# Designing a nanobody against a peptidase M48 domain-containing protein

The target is a peptidase M48 domain-containing protein from Bacteriovoracales, possibly a single domain of it.

Target sequence: MINAIKKTFTKNTEEQNLPLVDFSDPAHHWIVSNPHIFRFFQDILGQLDEEECESLASYGQLVFLESQGMYSSVIPSHGDKTFVLIYPQLLKLIRSADNEMAQAVIFHELGHLYYRHFTMRSQIGEMTKQIEADEFSIRHGHALGLFNFLKGMPITTEVSQRLEMIRLRT

Starting nanobody (117 residues): QVQLVESGGGLVQAGDSLRLSCAASGRTESIVAMGWFRQAPGKERERVASIRNIGNIPDYADSVKGRFTISRDNAKRTLYLQMNTLKPEDTAVYYCAARDFSAKRYWGQGTQVTVSS

The predicted pose of the binder on its target:
């Protein structure tokens, strides 16, 4: 039963009124003030299909913040926002003329959200989570960027296995 | 800041064709995807067809593949849906939709398509 304030099609109204990423948010000034970085994030969002946008929007709005760390981290849904932290080494990749590796890494992080790796359902092993997140990057055409990114990391069992999985898919 | 106005709906018989149009206005340079959705009485709104700027490859719901064709005329800022071999189950309000680079979605007012048997 729906009252007079809520329309039968509340779902559609909410979709029309809320962007996945609010570029007018002051937290995004570091993006909007730099045309190259702004274009990078616009390109990321333009690669998502309708189902992917809806799936990610279930975490509220995505907020991309500069912070300190190695590459990136995700702070899943806390209230109506989910934070993707961008660290200096990833920001350096974003700024480069060829930012394909940066796109691959961002799609990997979005893959963790898309496949619900931060919920009860995600009691699966860490290696499986990494492979699933890699799949999200690969299906958006970033297999080569992801492969090149991983080649630059210290060799571990995880990195070796992820590199092999990418190779088999290409 | 994007307005969408659908036209071309109406009452037709099974087997007929219709062409829907969607005129886009406002800040259309920010749009990265457009599509058609439909909603039959008592049902959830469902995607019919969509097209993204990147790749520019149409994507169709299984129920309309081979019968419907989405296209756009960028010069006229108009999206089209050619609906051939219409069936009674295609009866719905058809909505034009657009998505901008922030993944915000915009909807038209809808146009009724009724297919009688």
């Amino acid at each position: 039963m729906i009252n007079a304030i809520k329309k039968t099609f509340t779902k559609n109204t909410e979709e029309q009124n809320l962007p996945l990423v609010d570029f007018s948010d002051p937290a995004h000034h570091w993006i909007v003030s730099n045309p190259h970085i702004f274009r990078f994030f616009q390109d990321i969002l333009g690669q998502l299909d309708e189902e992917e946008c809806e799936s990610l929007a279930s975490y509220g709005q995505l907020v991309f913040l500069e912070s300190q760390g190695m590459y990136s981290s995700v702070i899943p849904s806390h209230g109506d926002k989910t934070f993707v932290l961008i660290y200096p080494q990833l920001l350096k990749l974003i700024r480069s003329a060829d930012n394909e590796m940066a796109q691959a890494v961002i799609f990997h992080e979005l893959g963790h959200l898309y496949y619900r790796h931060f919920t009860m359902r995600s009691q699966i092993g860490e290696m499986t989570k990494q492979i699933e997140a890699d799949e999200f990057s690969i299906r958006h055409g970033h297999a080569l960027g992801l492969f090149n990114f991983l080649k630059g990391m210290p060799i571990t069992t995880e990195v070796s296995q992820r590199l092999e999985m990418i190779r088999l898919r290409t | 800041q994007v307005q969408l106005v659908e036209s071309g709906g109406g009452l037709v018989q099974a087997g007929d064709s219709l062409r829907l149009s969607c005129a886009a206005s406002g800040r259309t340079e920010s749009i990265v995807a457009m599509g058609w959705f439909r909603q039959a009485p008592g049902k959830e709104r469902e995607r019919v067809a969509s097209i993204r700027n990147i790749g520019n490859i149409p994507d169709y719901a299984d129920s309309v593949k081979g019968r419907f064709t989405i296209s756009r005329d960028n010069a006229k800022r108009t999206l089209y849906l050619q609906m051939n071999t219409l069936k009674p189950e295609d009866t719905a309000v058809y909505y034009c939709a657009a998505r901008d680079f922030s993944a915000k979605r915009y909807w038209g007012q809808g146009t009724q398509v009724t297919v009688s048997s």

The site combines target loop residues between N17 and F23 with a mostly helical stretch from F38 to E54. Numbering is sequential along each chain and follows no antibody scheme. All structures and binding changes here are computed, not measured. Each design is compared with the parent, the best sequence so far.

## 1. I54L+S102E

Problem: Is it correct to say that I54L+S102E outperforms the starting nanobody in predicted binding?

Solution: No, it underperforms. In CDR2, I54 rests against target G46 and Q47, whereas L54 only grazes Q47. In CDR3, E102 keeps serine's backbone hydrogen bonds to target L20 and V21 and adds one to F23, but brings negative charge near target D22. Repulsion, lost packing or both may be responsible.

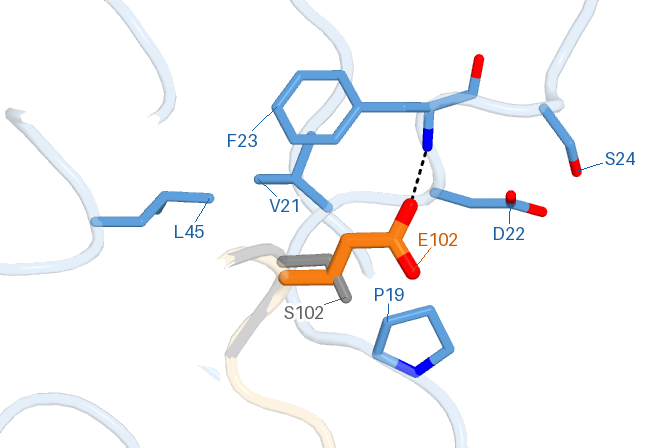
S102E, with the old side chain gray, the new one orange and target residues including P19, D22 and F23 blue. Dashes in these pictures mark polar contacts in a single prediction; the discussion ignores those that don't recur across predictions.

## 2. F101Y

Problem: What does F101Y do to affinity for the target?

Solution: It raises predicted affinity, and this design becomes the parent. Both CDR3 rings lie against target F23, F38 and Q42. Elsewhere, binder R47 gains contact with target E50, while binder R105 loses its salt bridge to target E54. These contacts do not clearly explain why the added hydroxyl helps.

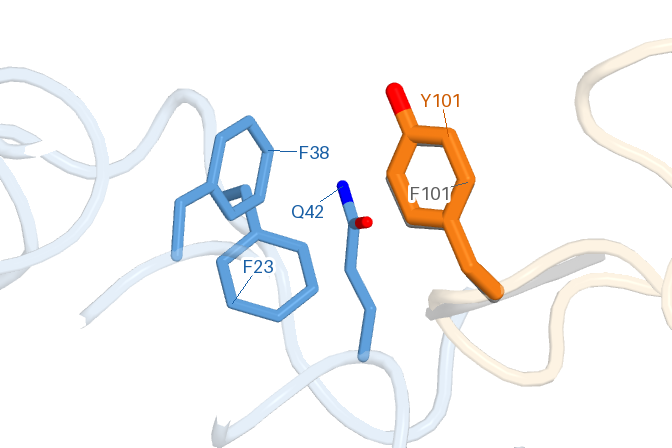
F101Y beside target F23, F38 and Q42.

## 3. S102V+R105W

Problem: What happens to binding if we go with S102V+R105W?

Solution: Predicted binding gets much weaker, and the complex cannot be modelled reliably. In the parent's CDR3, S102 pairs with the target backbone and R105 forms a salt bridge with target E50. Branched valine may crowd that pairing, and tryptophan lacks the charge, but their effects cannot be separated.

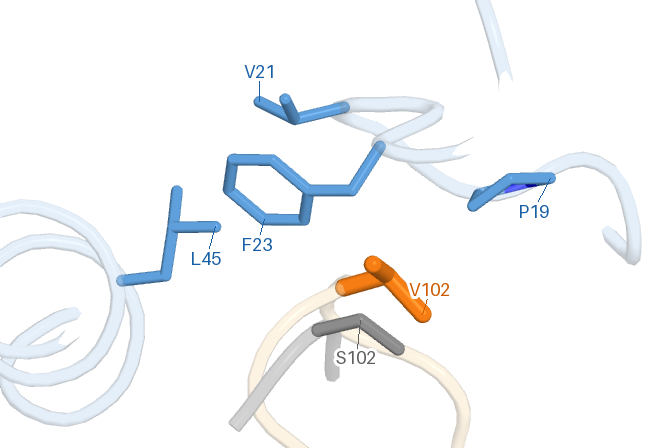
S102V beside target P19, V21, F23 and L45.

## 4. Y101F+A103V

Problem: Does Y101F+A103V push affinity up or down?

Solution: Neither direction, the prediction suggests, so the parent stays. F101 keeps tyrosine's partners. Nearby in CDR3, A103 touches only target L20, while V103 also reaches L45 and C53 and makes a backbone hydrogen bond with L20. This fuller hydrophobic packing may offset the return to phenylalanine.

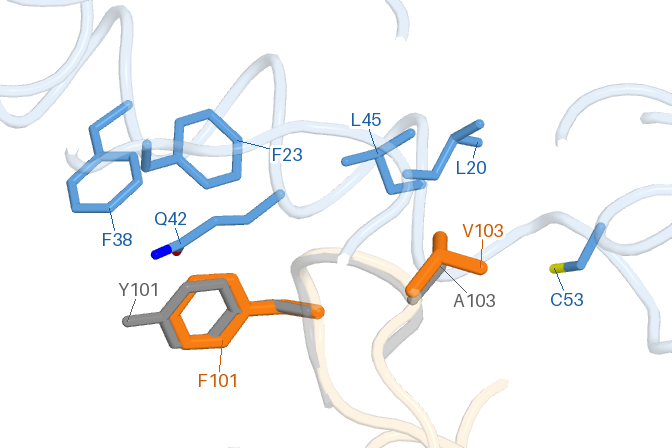
Y101F+A103V among target L20, F23, F38, Q42, L45 and C53.

## 5. R52W+Y101Q+K104Q

Problem: How would R52W+Y101Q+K104Q change the interaction?

Solution: It is predicted to weaken it greatly, leaving no dependable structure. In the parent, R52 of CDR2 hydrogen-bonds to the backbone of target Q47, Y101 meets the target's phenylalanines, and K104 of CDR3 lies along target N17, L18 and P19. Two positive charges and the ring at 101 vanish together, so no single mutation can be blamed.

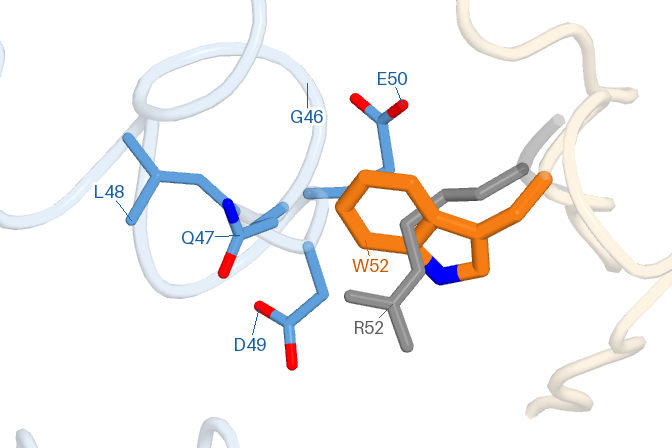
R52W laid onto the parent's pose, beside target G46 through E50.

## 6. V32T+R52K

Problem: Is it correct to say that V32T+R52K outperforms the parent in predicted binding?

Solution: Yes, and both mutations are carried forward. In CDR1, T32 touches target G46 more lightly than valine does. K52 keeps the hydrogen bond to the target Q47 backbone and leans on Q47 instead of D49. Binder R105 also regains its salt bridge with target E54, which may contribute, though neither mutation can be credited alone.

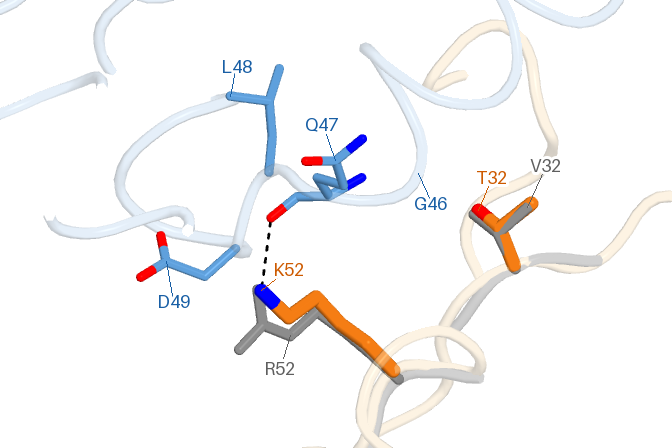
V32T+R52K beside target G46, Q47, L48 and D49.

## 7. K52R+N53F+P58T

Problem: What does K52R+N53F+P58T, all in CDR2, do to affinity?

Solution: It raises computed affinity, giving a new parent. The restored R52 returns to target D49 and keeps the Q47 hydrogen bond, while binder I54 loses contact with Q47. Binder positions 53 and 58 make no lasting target contact before or after. They might influence the loop's shape, but the contacts leave the gain unexplained.

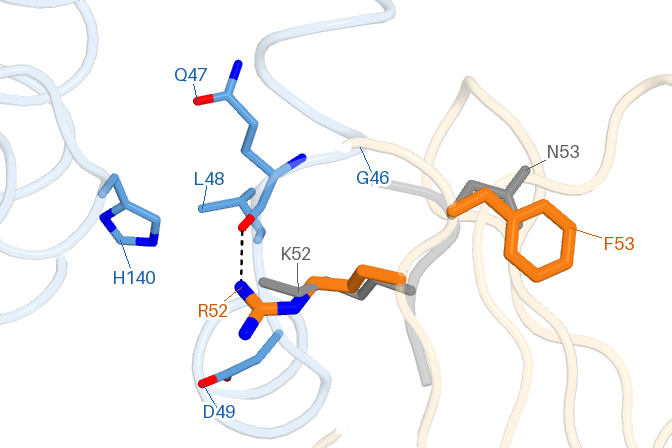
K52R+N53F with target G46 through D49 and H140.

## 8. S102F

Problem: What happens to binding with S102F?

Solution: Modelled binding gets far weaker, with no trustworthy placement of the nanobody. Serine sits against target F23 while its backbone bonds to L20 and V21. Such pairing draws the chains close together, probably leaving too little room for a phenyl ring.

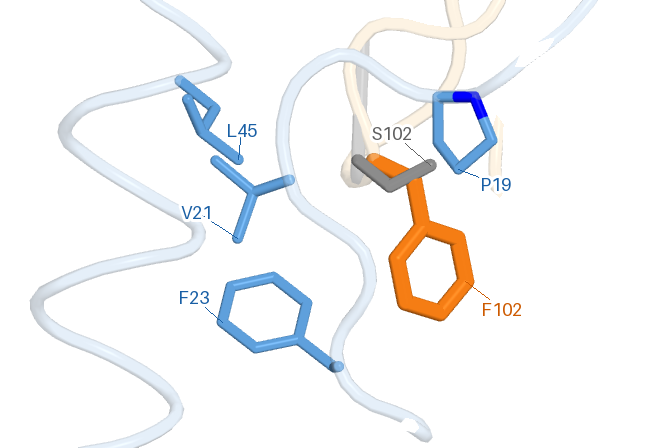
S102F beside target P19, V21, F23 and L45.

## 9. R99L+Y101V+Y106K

Problem: Would R99L+Y101V+Y106K, all in CDR3, move affinity up or down?

Solution: Sharply down in the prediction, and the new contacts are uncertain. The parent's R99 hydrogen-bonds to the target L48 backbone, forms a salt bridge with E50 and touches C53. Leucine can make neither polar interaction, and valine removes the ring at 101. These losses plausibly matter more than replacing Y106, which only brushes target N17.

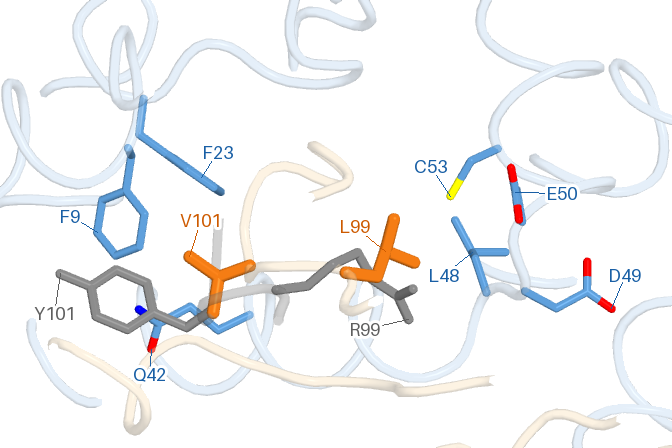
R99L+Y101V with target residues including F23, Q42, L48, E50 and C53.

## 10. S102K

Problem: How would S102K change the interaction?

Solution: It is expected to weaken it severely, and no reliable binding arrangement emerges. Lysine is flexible and charged, yet fares like phenylalanine. This suggests that size is the shared difficulty, disturbing the close fit of binder S102 against target L20, V21 and F23.

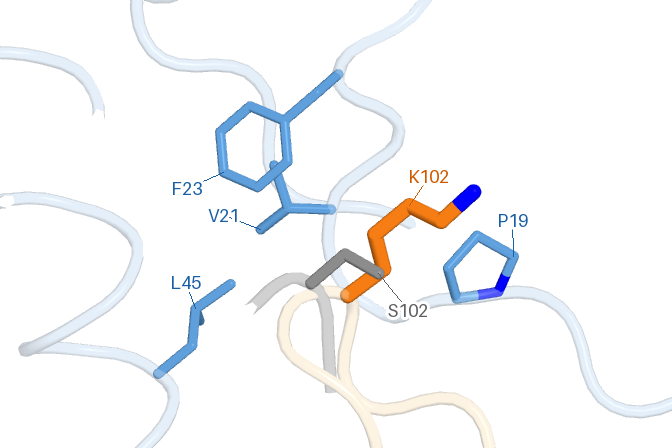
S102K beside target P19, V21, F23 and L45.

## 11. Y101L

Problem: Is it fair to say that Y101L outperforms the parent in predicted binding?

Solution: No, it underperforms. Leucine keeps contact with target Q42 but loses F23 and F38. Hydrophobicity alone seems insufficient here, and a broad, flat ring probably suits this aromatic patch better.

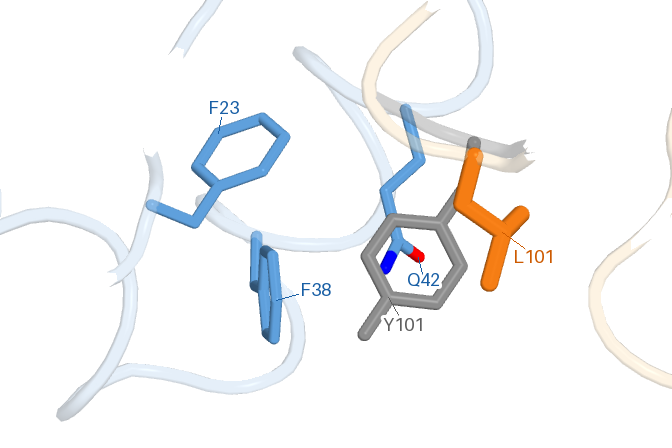
Y101L beside target F23, F38 and Q42.

## 12. K104H

Problem: What does K104H do to affinity?

Solution: It leaves predicted affinity about the same and is not kept. Histidine retains lysine's contacts with target N17 and P19 and adds a hydrogen bond to the N17 backbone, while binder R99 gains packing against target E50. The extra contacts bring no clear benefit, and lysine's charge appears dispensable.

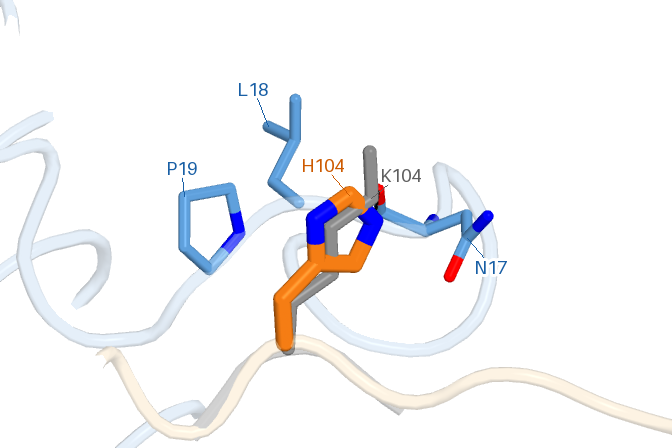
K104H beside target N17, L18 and P19.

## 13. R99W+Y101V+Y106V

Problem: What happens to binding if we choose R99W+Y101V+Y106V?

Solution: Computed binding gets much weaker, and the structure is too uncertain to interpret. Tryptophan cannot reproduce the salt bridge from binder R99 to target E50, V101 offers no ring to target F23 and F38, and V106 replaces a marginal contact with target N17. Y101V also appears in design 9, so neither result isolates the role of R99.

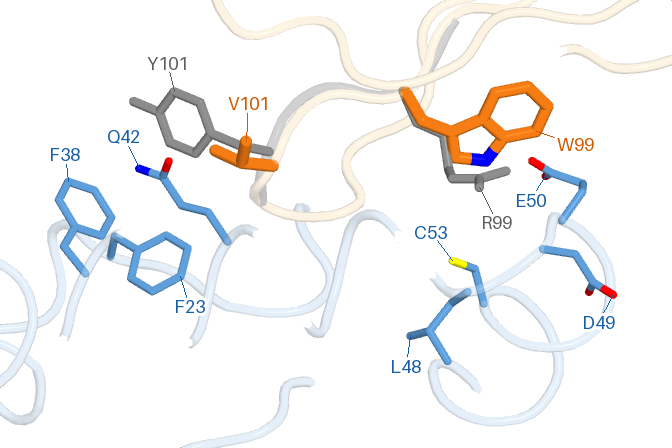
R99W+Y101V laid onto the parent's pose, with target residues including F23, F38, L48 and E50.

## 14. Y106S

Problem: Does Y106S push affinity up or down?

Solution: Neither, as modelled, and the parent stays. Tyrosine's faint contact with target N17 disappears at no evident cost. This suggests that the large losses in designs 9 and 13 owe more to binder positions 99 or 101.

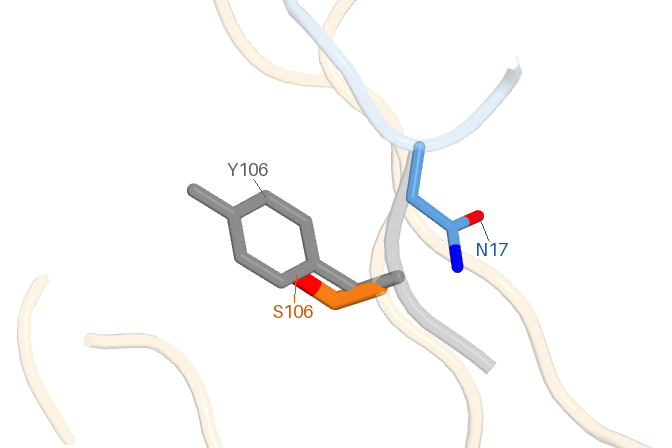
Y106S beside target N17.

## 15. Y101W

Problem: How would Y101W change the interaction?

Solution: Its predicted strength hardly changes, so tyrosine stays. Like leucine, tryptophan keeps target Q42 and loses F23 and F38, yet it avoids leucine's penalty. Its large aromatic surface, or the renewed contact between binder I54 and target Q47, may compensate, but the contacts do not settle this.

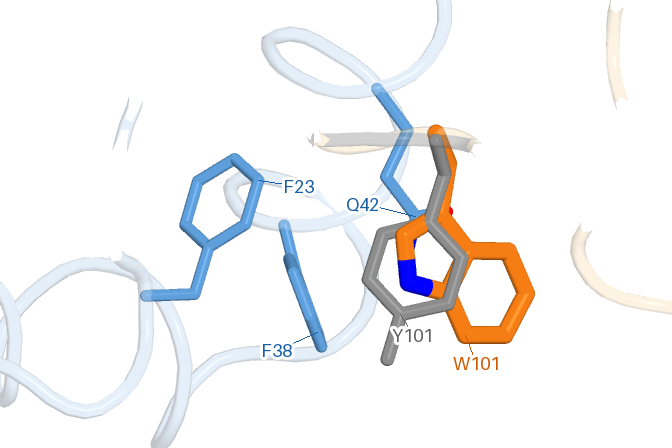
Y101W beside target F23, F38 and Q42.

## The resulting nanobody

Design 7 is the best overall. It carries V32T+N53F+P58T+F101Y relative to the start and is predicted to bind far better, with a confidently modelled interface.

Final sequence: QVQLVESGGGLVQAGDSLRLSCAASGRTESITAMGWFRQAPGKERERVASIRFIGNITDYADSVKGRFTISRDNAKRTLYLQMNTLKPEDTAVYYCAARDYSAKRYWGQGTQVTVSS

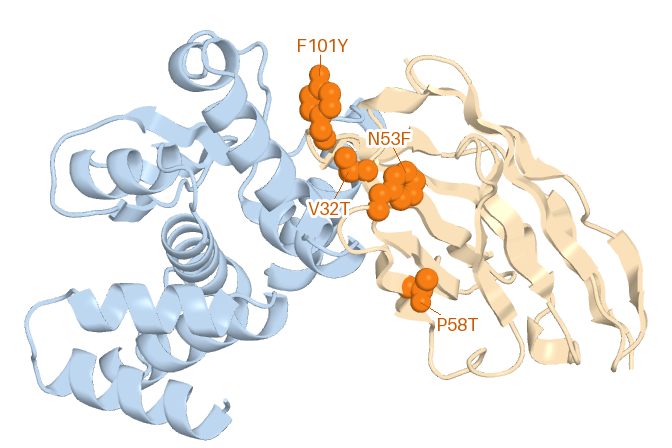
The final complex, with the target pale blue, the binder pale orange and side chains that differ from the start as orange spheres.

## What does this target want from a binder?

The predictions favor an interface carried by CDR3. Binder position 101 suits an aromatic side chain facing target F23, F38 and Q42: tyrosine beats phenylalanine and leucine, and tryptophan roughly matches it. Position 102 suits a small serine, its backbone paired with target L20 and V21. Binder R99 and R105 complement the acidic patch of target E50 and E54, although neither is mutated alone.

In CDR2, either arginine or lysine at 52 supplies the hydrogen bond to target Q47. Binder T32, F53 and T58 arrive in favorable combinations, so their individual worth is unknown. Histidine at 104 and serine at 106 are tolerated.

The predictions argue against larger side chains at 102, non-aromatic ones at 101 and, more tentatively, removing the positive charges at 52, 99 and 105.